# Shaping a minibinder against a PadR protein

The target is the transcription regulator PadR N-terminal domain-containing protein from Bacteroidota.

Target sequence: MKKYQLGEFEEVVLLTICILNNDAYSIAIKDEIESRLARTVSMGALHTALVRLEDKGYLKSFAGESTEERAGRPKRYFKITSLGKKAMQHAKSTRDELWQAIPQTVWQANLATN

Starting binder: SRLSRRDRRWLERLLSFYYEAYGSDVERYWRNFRSDKANPPVRRIARRLDRREFIRFARRFLRRRYGVR

The predicted pose of the binder on its target:
Amino acid sequence: MKKYQLGEFEEVVLLTICILNNDAYSIAIKDEIESRLARTVSMGALHTALVRLEDKGYLKSFAGESTEERAGRPKRYFKITSLGKKAMQHAKSTRDELWQAIPQTVWQANLATN
Amino acid sequence: SRLSRRDRRWLERLLSFYYEAYGSDVERYWRNFRSDKANPPVRRIARRLDRREFIRFARRFLRRRYGVR
């Protein structure tokens, strides 16, 4: 039925990864979504979305260099794949087509009374 | 009473995310984990692991995966 399966939050996560570009690691993605969209994001919800997106082939992940010297904690970065870009573009195109189909009368003020 | 292989793997991936964000503050993992009840894997795991079992699991995982004591 649908060629590309992409939930609303999954789309937000993909867009955010693209915005962050080379800096798209877990806490940065969470912080960016919360800052831009005034939307609370749990680590569990983000983790679930990232796993689903990777399973669908829309993301790849890789370990970055440890940048926290004393702790040595790793960072896992995410990059959108070609398939993920196509899925995102398809979702936008579909939404744009529906937006373009809205009659202009919907946006006009209706001051008629009686 | 024991986690499925799928839920164990999912939880271990989440614990890695927590470690990246919070270091070895495992009590903070529990607080974040239990507040996310709308997430189905969280609900399933929380029905099988109480706080003490979760913390023990997390500490064992950190020791095994990252060498944390």

All structures and binding effects described here are inferred by computation rather than measured.

## Helix 1 and the loop after helix 2

The first variant makes three changes to the starting binder, our initial reference: F17Y, E20K and N39Q. On helix 1, F17 lies against target S26, M43, H47, L50 and F78, while E20 touches target K75 and makes a backbone hydrogen bond to R73. In the loop, N39 hydrogen-bonds to target T48 and the G44 backbone. Predicted affinity decreases sharply. No reliable complex emerges, and the added hydroxyl, reversed charge and longer amide cannot be judged separately.

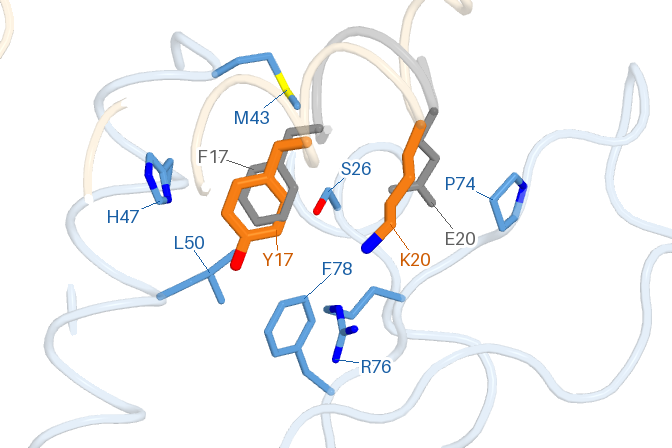
F17Y and E20K, with old side chains gray, new ones orange, and target residues including M43, H47 and R76 blue. Each close-up shows one of several predicted models, with close polar atoms joined by dashes; the description keeps to bonds found in a majority of the models.

Next comes D36N alone. This loop aspartate rests against target S42 and hydrogen-bonds to it and to the A45 backbone. The variant is far less likely to bind, by the model, and cannot be placed with confidence. Since asparagine is nearly the same size, the site probably depends on the carboxylate's charge or its paired acceptor oxygens.

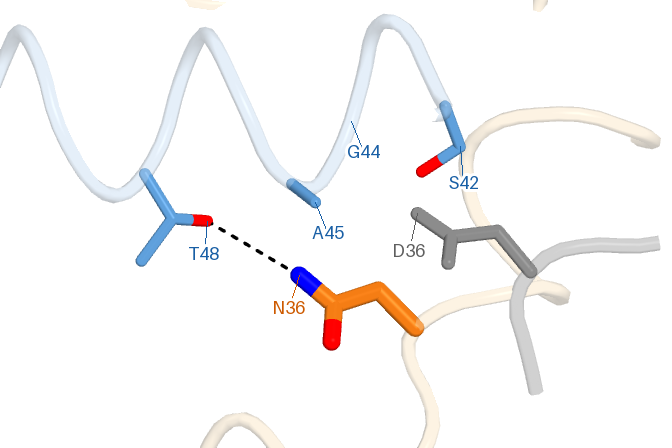
D36N beside target S42, G44, A45 and T48.

D36Y puts an aromatic ring at that same position, next to target S42 and A45. Predicted affinity again decreases steeply, with no dependable pose. Bulk may contribute, but the simpler explanation is the one shared with asparagine: the carboxylate is gone.

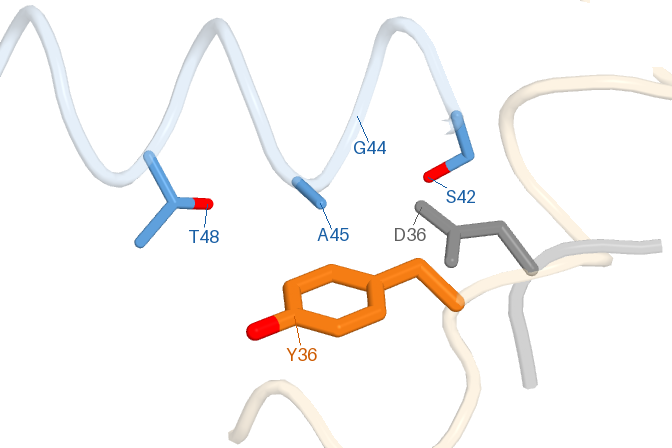
D36Y with target S42, G44, A45 and T48.

R13Q removes a charge from helix 1, where the arginine only grazes target H47 and V51. Predicted affinity is essentially unchanged, and the reference stays. Glutamine still brushes H47, suggesting that little rests on this side chain in this pose.

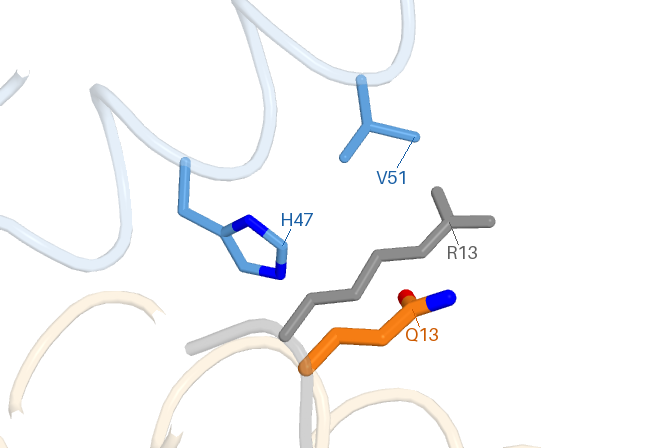
R13Q near target H47 and V51.

L14N and E20F come together on helix 1. L14 leans on target H47, and E20 meets target R73 and K75. By the model, this variant is much less likely to bind. It has no trustworthy pose to inspect; losing either a nonpolar contact or an acid beside basic residues could be responsible.

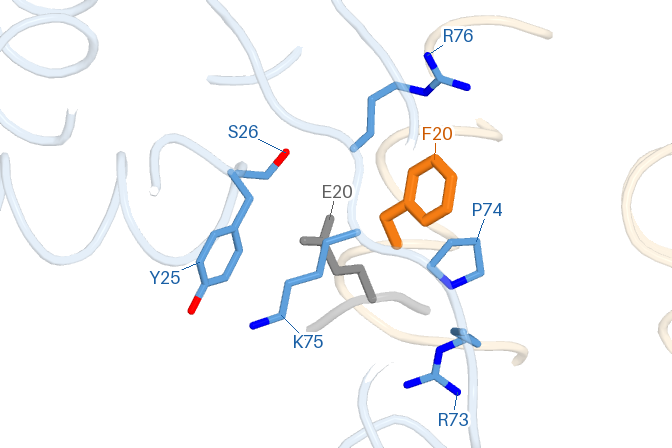
E20F among target Y25, S26 and R73 through R76.

Another pair, L14T and Y19Q, alters the leucine on target H47 and a tyrosine that lies along target R73 and hydrogen-bonds to it through the backbone. Predicted affinity decreases greatly, and the binder's placement becomes uncertain. Both replacements are smaller and polar, so lost packing is plausible at either site.

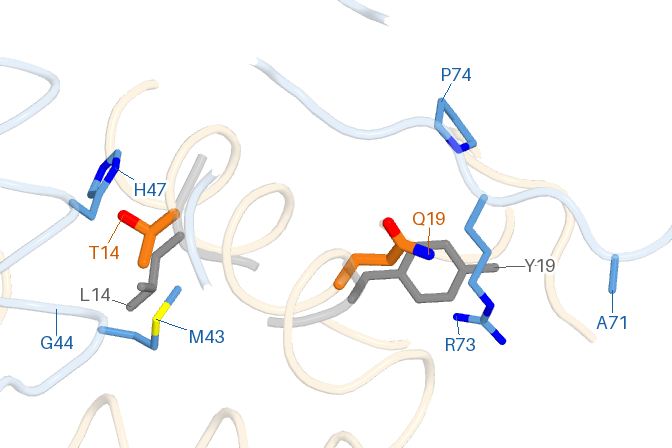
Y19Q and L14T, with target residues including H47 and R73.

E20W with D36L swaps two acids for hydrophobic residues, one by target R73 and K75, the other by S42 and A45. The model rates binding far less likely and settles on no clear complex. Given the earlier D36 variants, losing that carboxylate may suffice, which leaves the tryptophan's effect unknown.

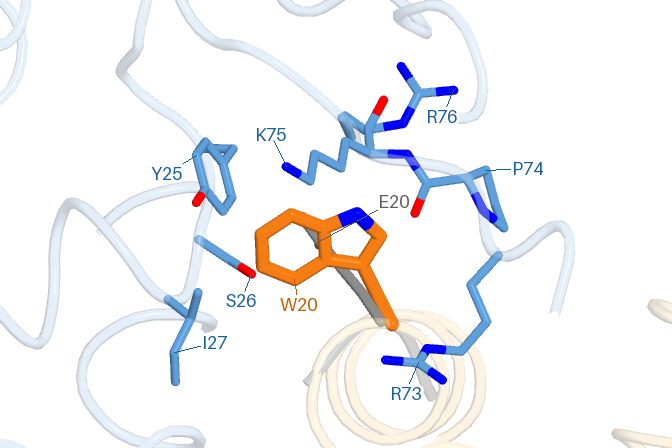
E20W laid onto the reference pose, near target Y25 through I27 and R73 through R76.

F17L trims the helix 1 ring that contacts target S26, M43, H47, L50 and F78. Predicted affinity increases, and this variant becomes the reference. Leucine keeps S26 and M43, gives up the others and reaches target I27. Binder L14 gains a backbone hydrogen bond to H47 and binder E20 meets I27, although binder D36 loses its packing against S42 and binder R13 approaches the like-charged target R76. Perhaps a smaller side chain lets the helix settle more comfortably than a ring does.

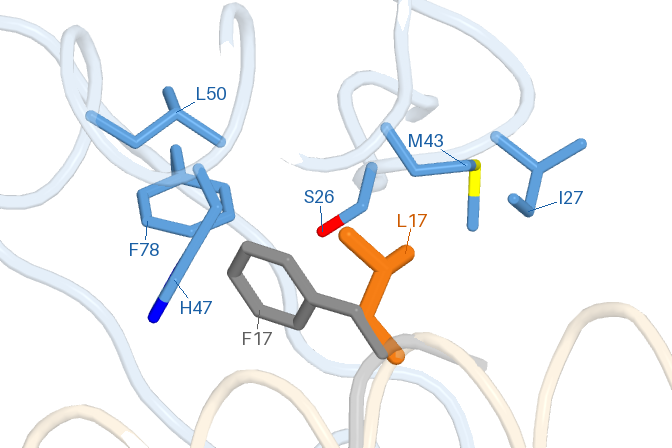
F17L amid target S26, I27, M43, H47, L50 and F78.

## Around target T48 and the ends of helix 1

N39S shortens the loop residue bonded to target G44 and T48, while Y66S removes a helix 4 ring resting on target P74. Predicted affinity decreases sharply. Serine 39 keeps only the T48 bond, and serine 66 has no lasting contact. Binder E20 also trades target I27 for a hydrogen bond to the R76 backbone. Either change could account for the drop.

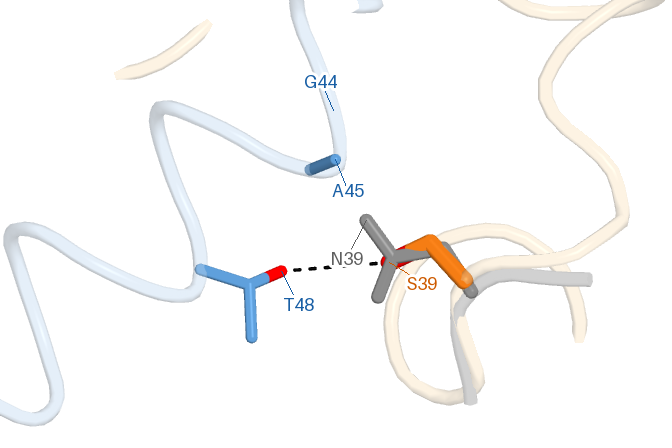
N39S beside target G44, A45 and T48.

The next variant combines W10Q, A21I and G23D. On helix 1, W10 covers target H47 and V51, with a backbone hydrogen bond to H47, and A21 touches target I27. In the following loop, G23 skims target R73. Binding is much less likely, by the model, and no convincing pose remains. The lost ring, crowding at 21 and the lost flexibility of glycine are all candidates.

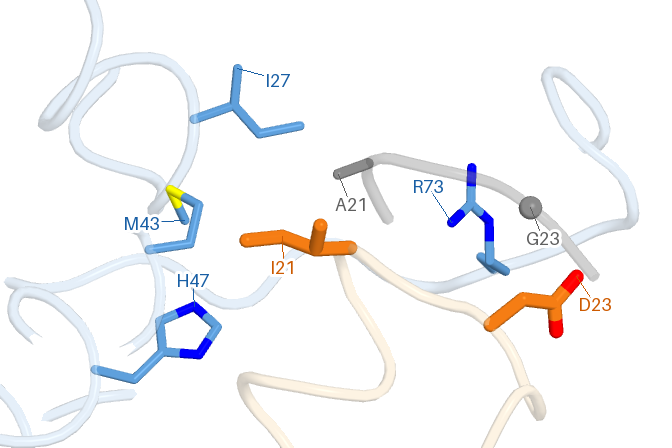
A21I and G23D with target I27, M43, H47 and R73.

N32S and N39D change a helix 2 residue that just reaches target M43 and the loop amide bonded to target G44 and T48. The model finds this variant more likely to bind, and both changes join F17L in the reference. S32 remains marginal, and D39 keeps only the T48 bond, so the contacts do not explain the gain. The G44 bond does look dispensable here, hinting that the earlier N39S and Y66S pair suffered for another reason.

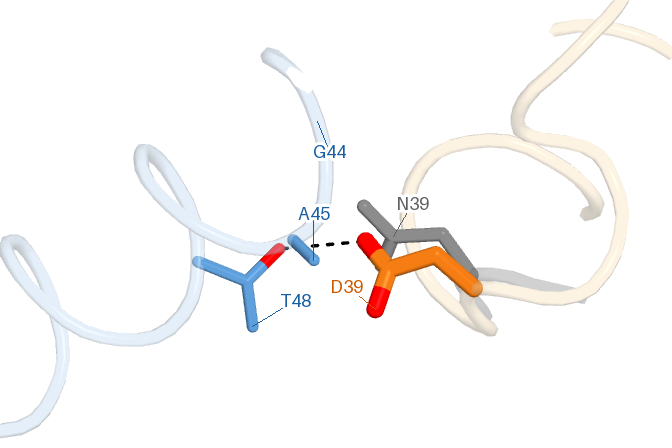
N39D next to target G44, A45 and T48.

W10F, A21D and V26P follow. W10 sits against target H47 and V51, A21 against target I27, and V26, on helix 2, has no persistent partner. Predicted affinity increases, and all three are carried forward.

The pose shifts. F10 now lies on target V51 and R52, while P26 stays out of contact. D21 hydrogen-bonds to target S26 and H47, nestles against M43 and H47, and forms a salt bridge with R70. Binder R13 and L14 gain contact with V51, and L17 with H47; binder L17 and Y18 leave M43, and E20 leaves K75. The polar network around D21 is an attractive explanation, but no variant isolates it.

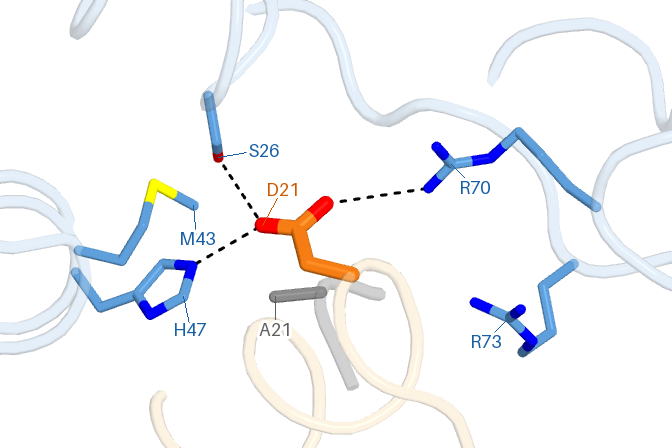
A21D, with the old binder laid onto the new pose, among target S26, M43, H47, R70 and R73.

## The target's arginines and the H47–V51 surface

G23D now appears alone, at the loop glycine that lightly touches target R73. Predicted affinity decreases greatly, even though the aspartate lies against R73 and forms a salt bridge with it. The contacts do not account for this. Glycine may permit a backbone turn at the end of the helix that aspartate strains, which would also fit the earlier variant containing G23D.

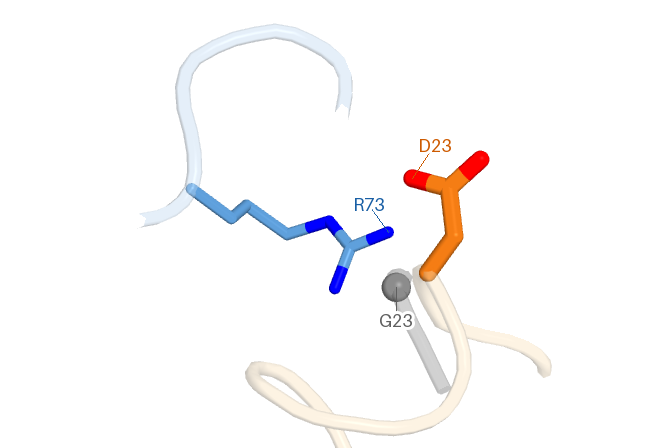
G23D beside target R73.

P41T replaces a helix 3 proline that has no stable contact with the target. The variant is about as likely to bind, by the model, and is not kept. Threonine adds a hydrogen bond to target R52, which perhaps only replaces bonds to water.

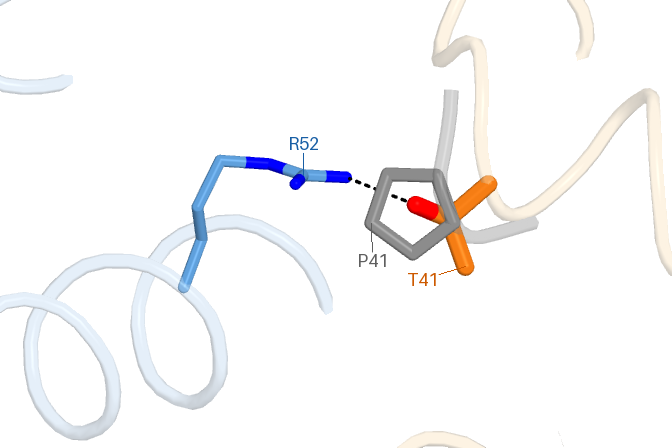
P41T with target R52.

R65E reverses a charge on helix 4, where the arginine sits close to target R76. Predicted affinity holds roughly steady, so the reference keeps R65. Glutamate removes the like-charge pairing but finds no lasting partner, suggesting that the repulsion costs little.

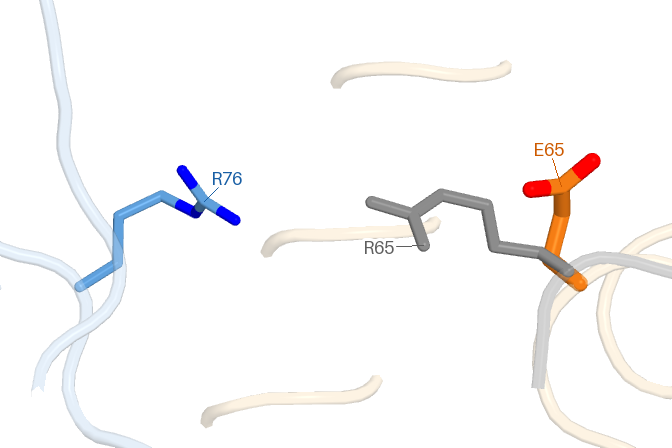
R65E and target R76.

L14F enlarges the helix 1 leucine that contacts target H47 and V51. The variant is far less likely to bind, by the model, and lacks a reliable pose. The ring probably crowds this surface. The earlier asparagine and threonine variants fit a need for a medium-sized nonpolar residue, though each carries a second change.

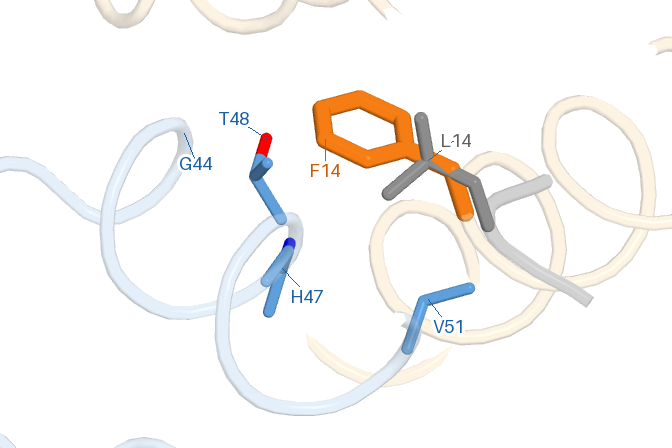
L14F with target G44, H47, T48 and V51.

## What the target asks of a binder

The best design overall carries W10F, F17L, A21D, V26P, N32S and N39D. Its predicted affinity is far above that of the start, and its interface is modelled with confidence.

Final binder: SRLSRRDRRFLERLLSLYYEDYGSDPERYWRSFRSDKADPPVRRIARRLDRREFIRFARRFLRRRYGVR

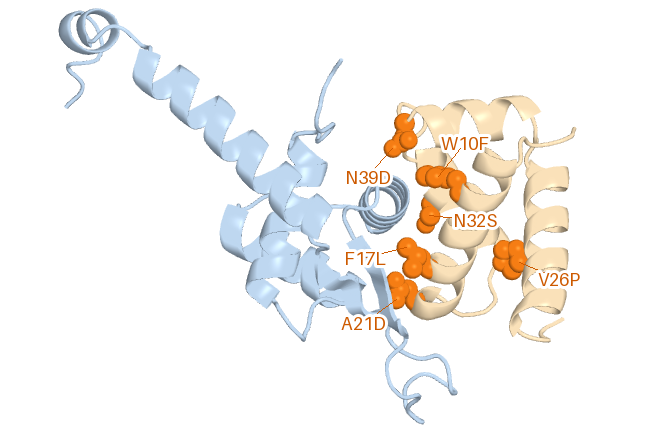
The whole final complex, with the target pale blue, the binder pale orange and side chains that differ from the start as orange spheres.

The predictions favor a helix that lays nonpolar side chains of the proper size along the target: F10 on target V51 and R52, L14 on H47 and V51, and L17 on H47, L50 and F78. Leucine is preferred to phenylalanine at both 14 and 17. Binder tyrosines extend this surface, with Y18 on target H47, Y22 on M43 and H47, and Y19 on R73.

Around that core, the favored design pairs opposite charges. Binder E20, D21 and D39 form salt bridges with target R76, R70 and R52 respectively, and D21 also hydrogen-bonds to target S26 and H47. Binder R13 pairs with target E54.

The predictions also favor keeping glycine at 23 and, more tentatively, aspartate at 36, which matters in the starting pose but is not among the final contacts. They argue against bulky or polar residues at 14, and against assuming that an extra hydrogen bond or salt bridge at the rim will help.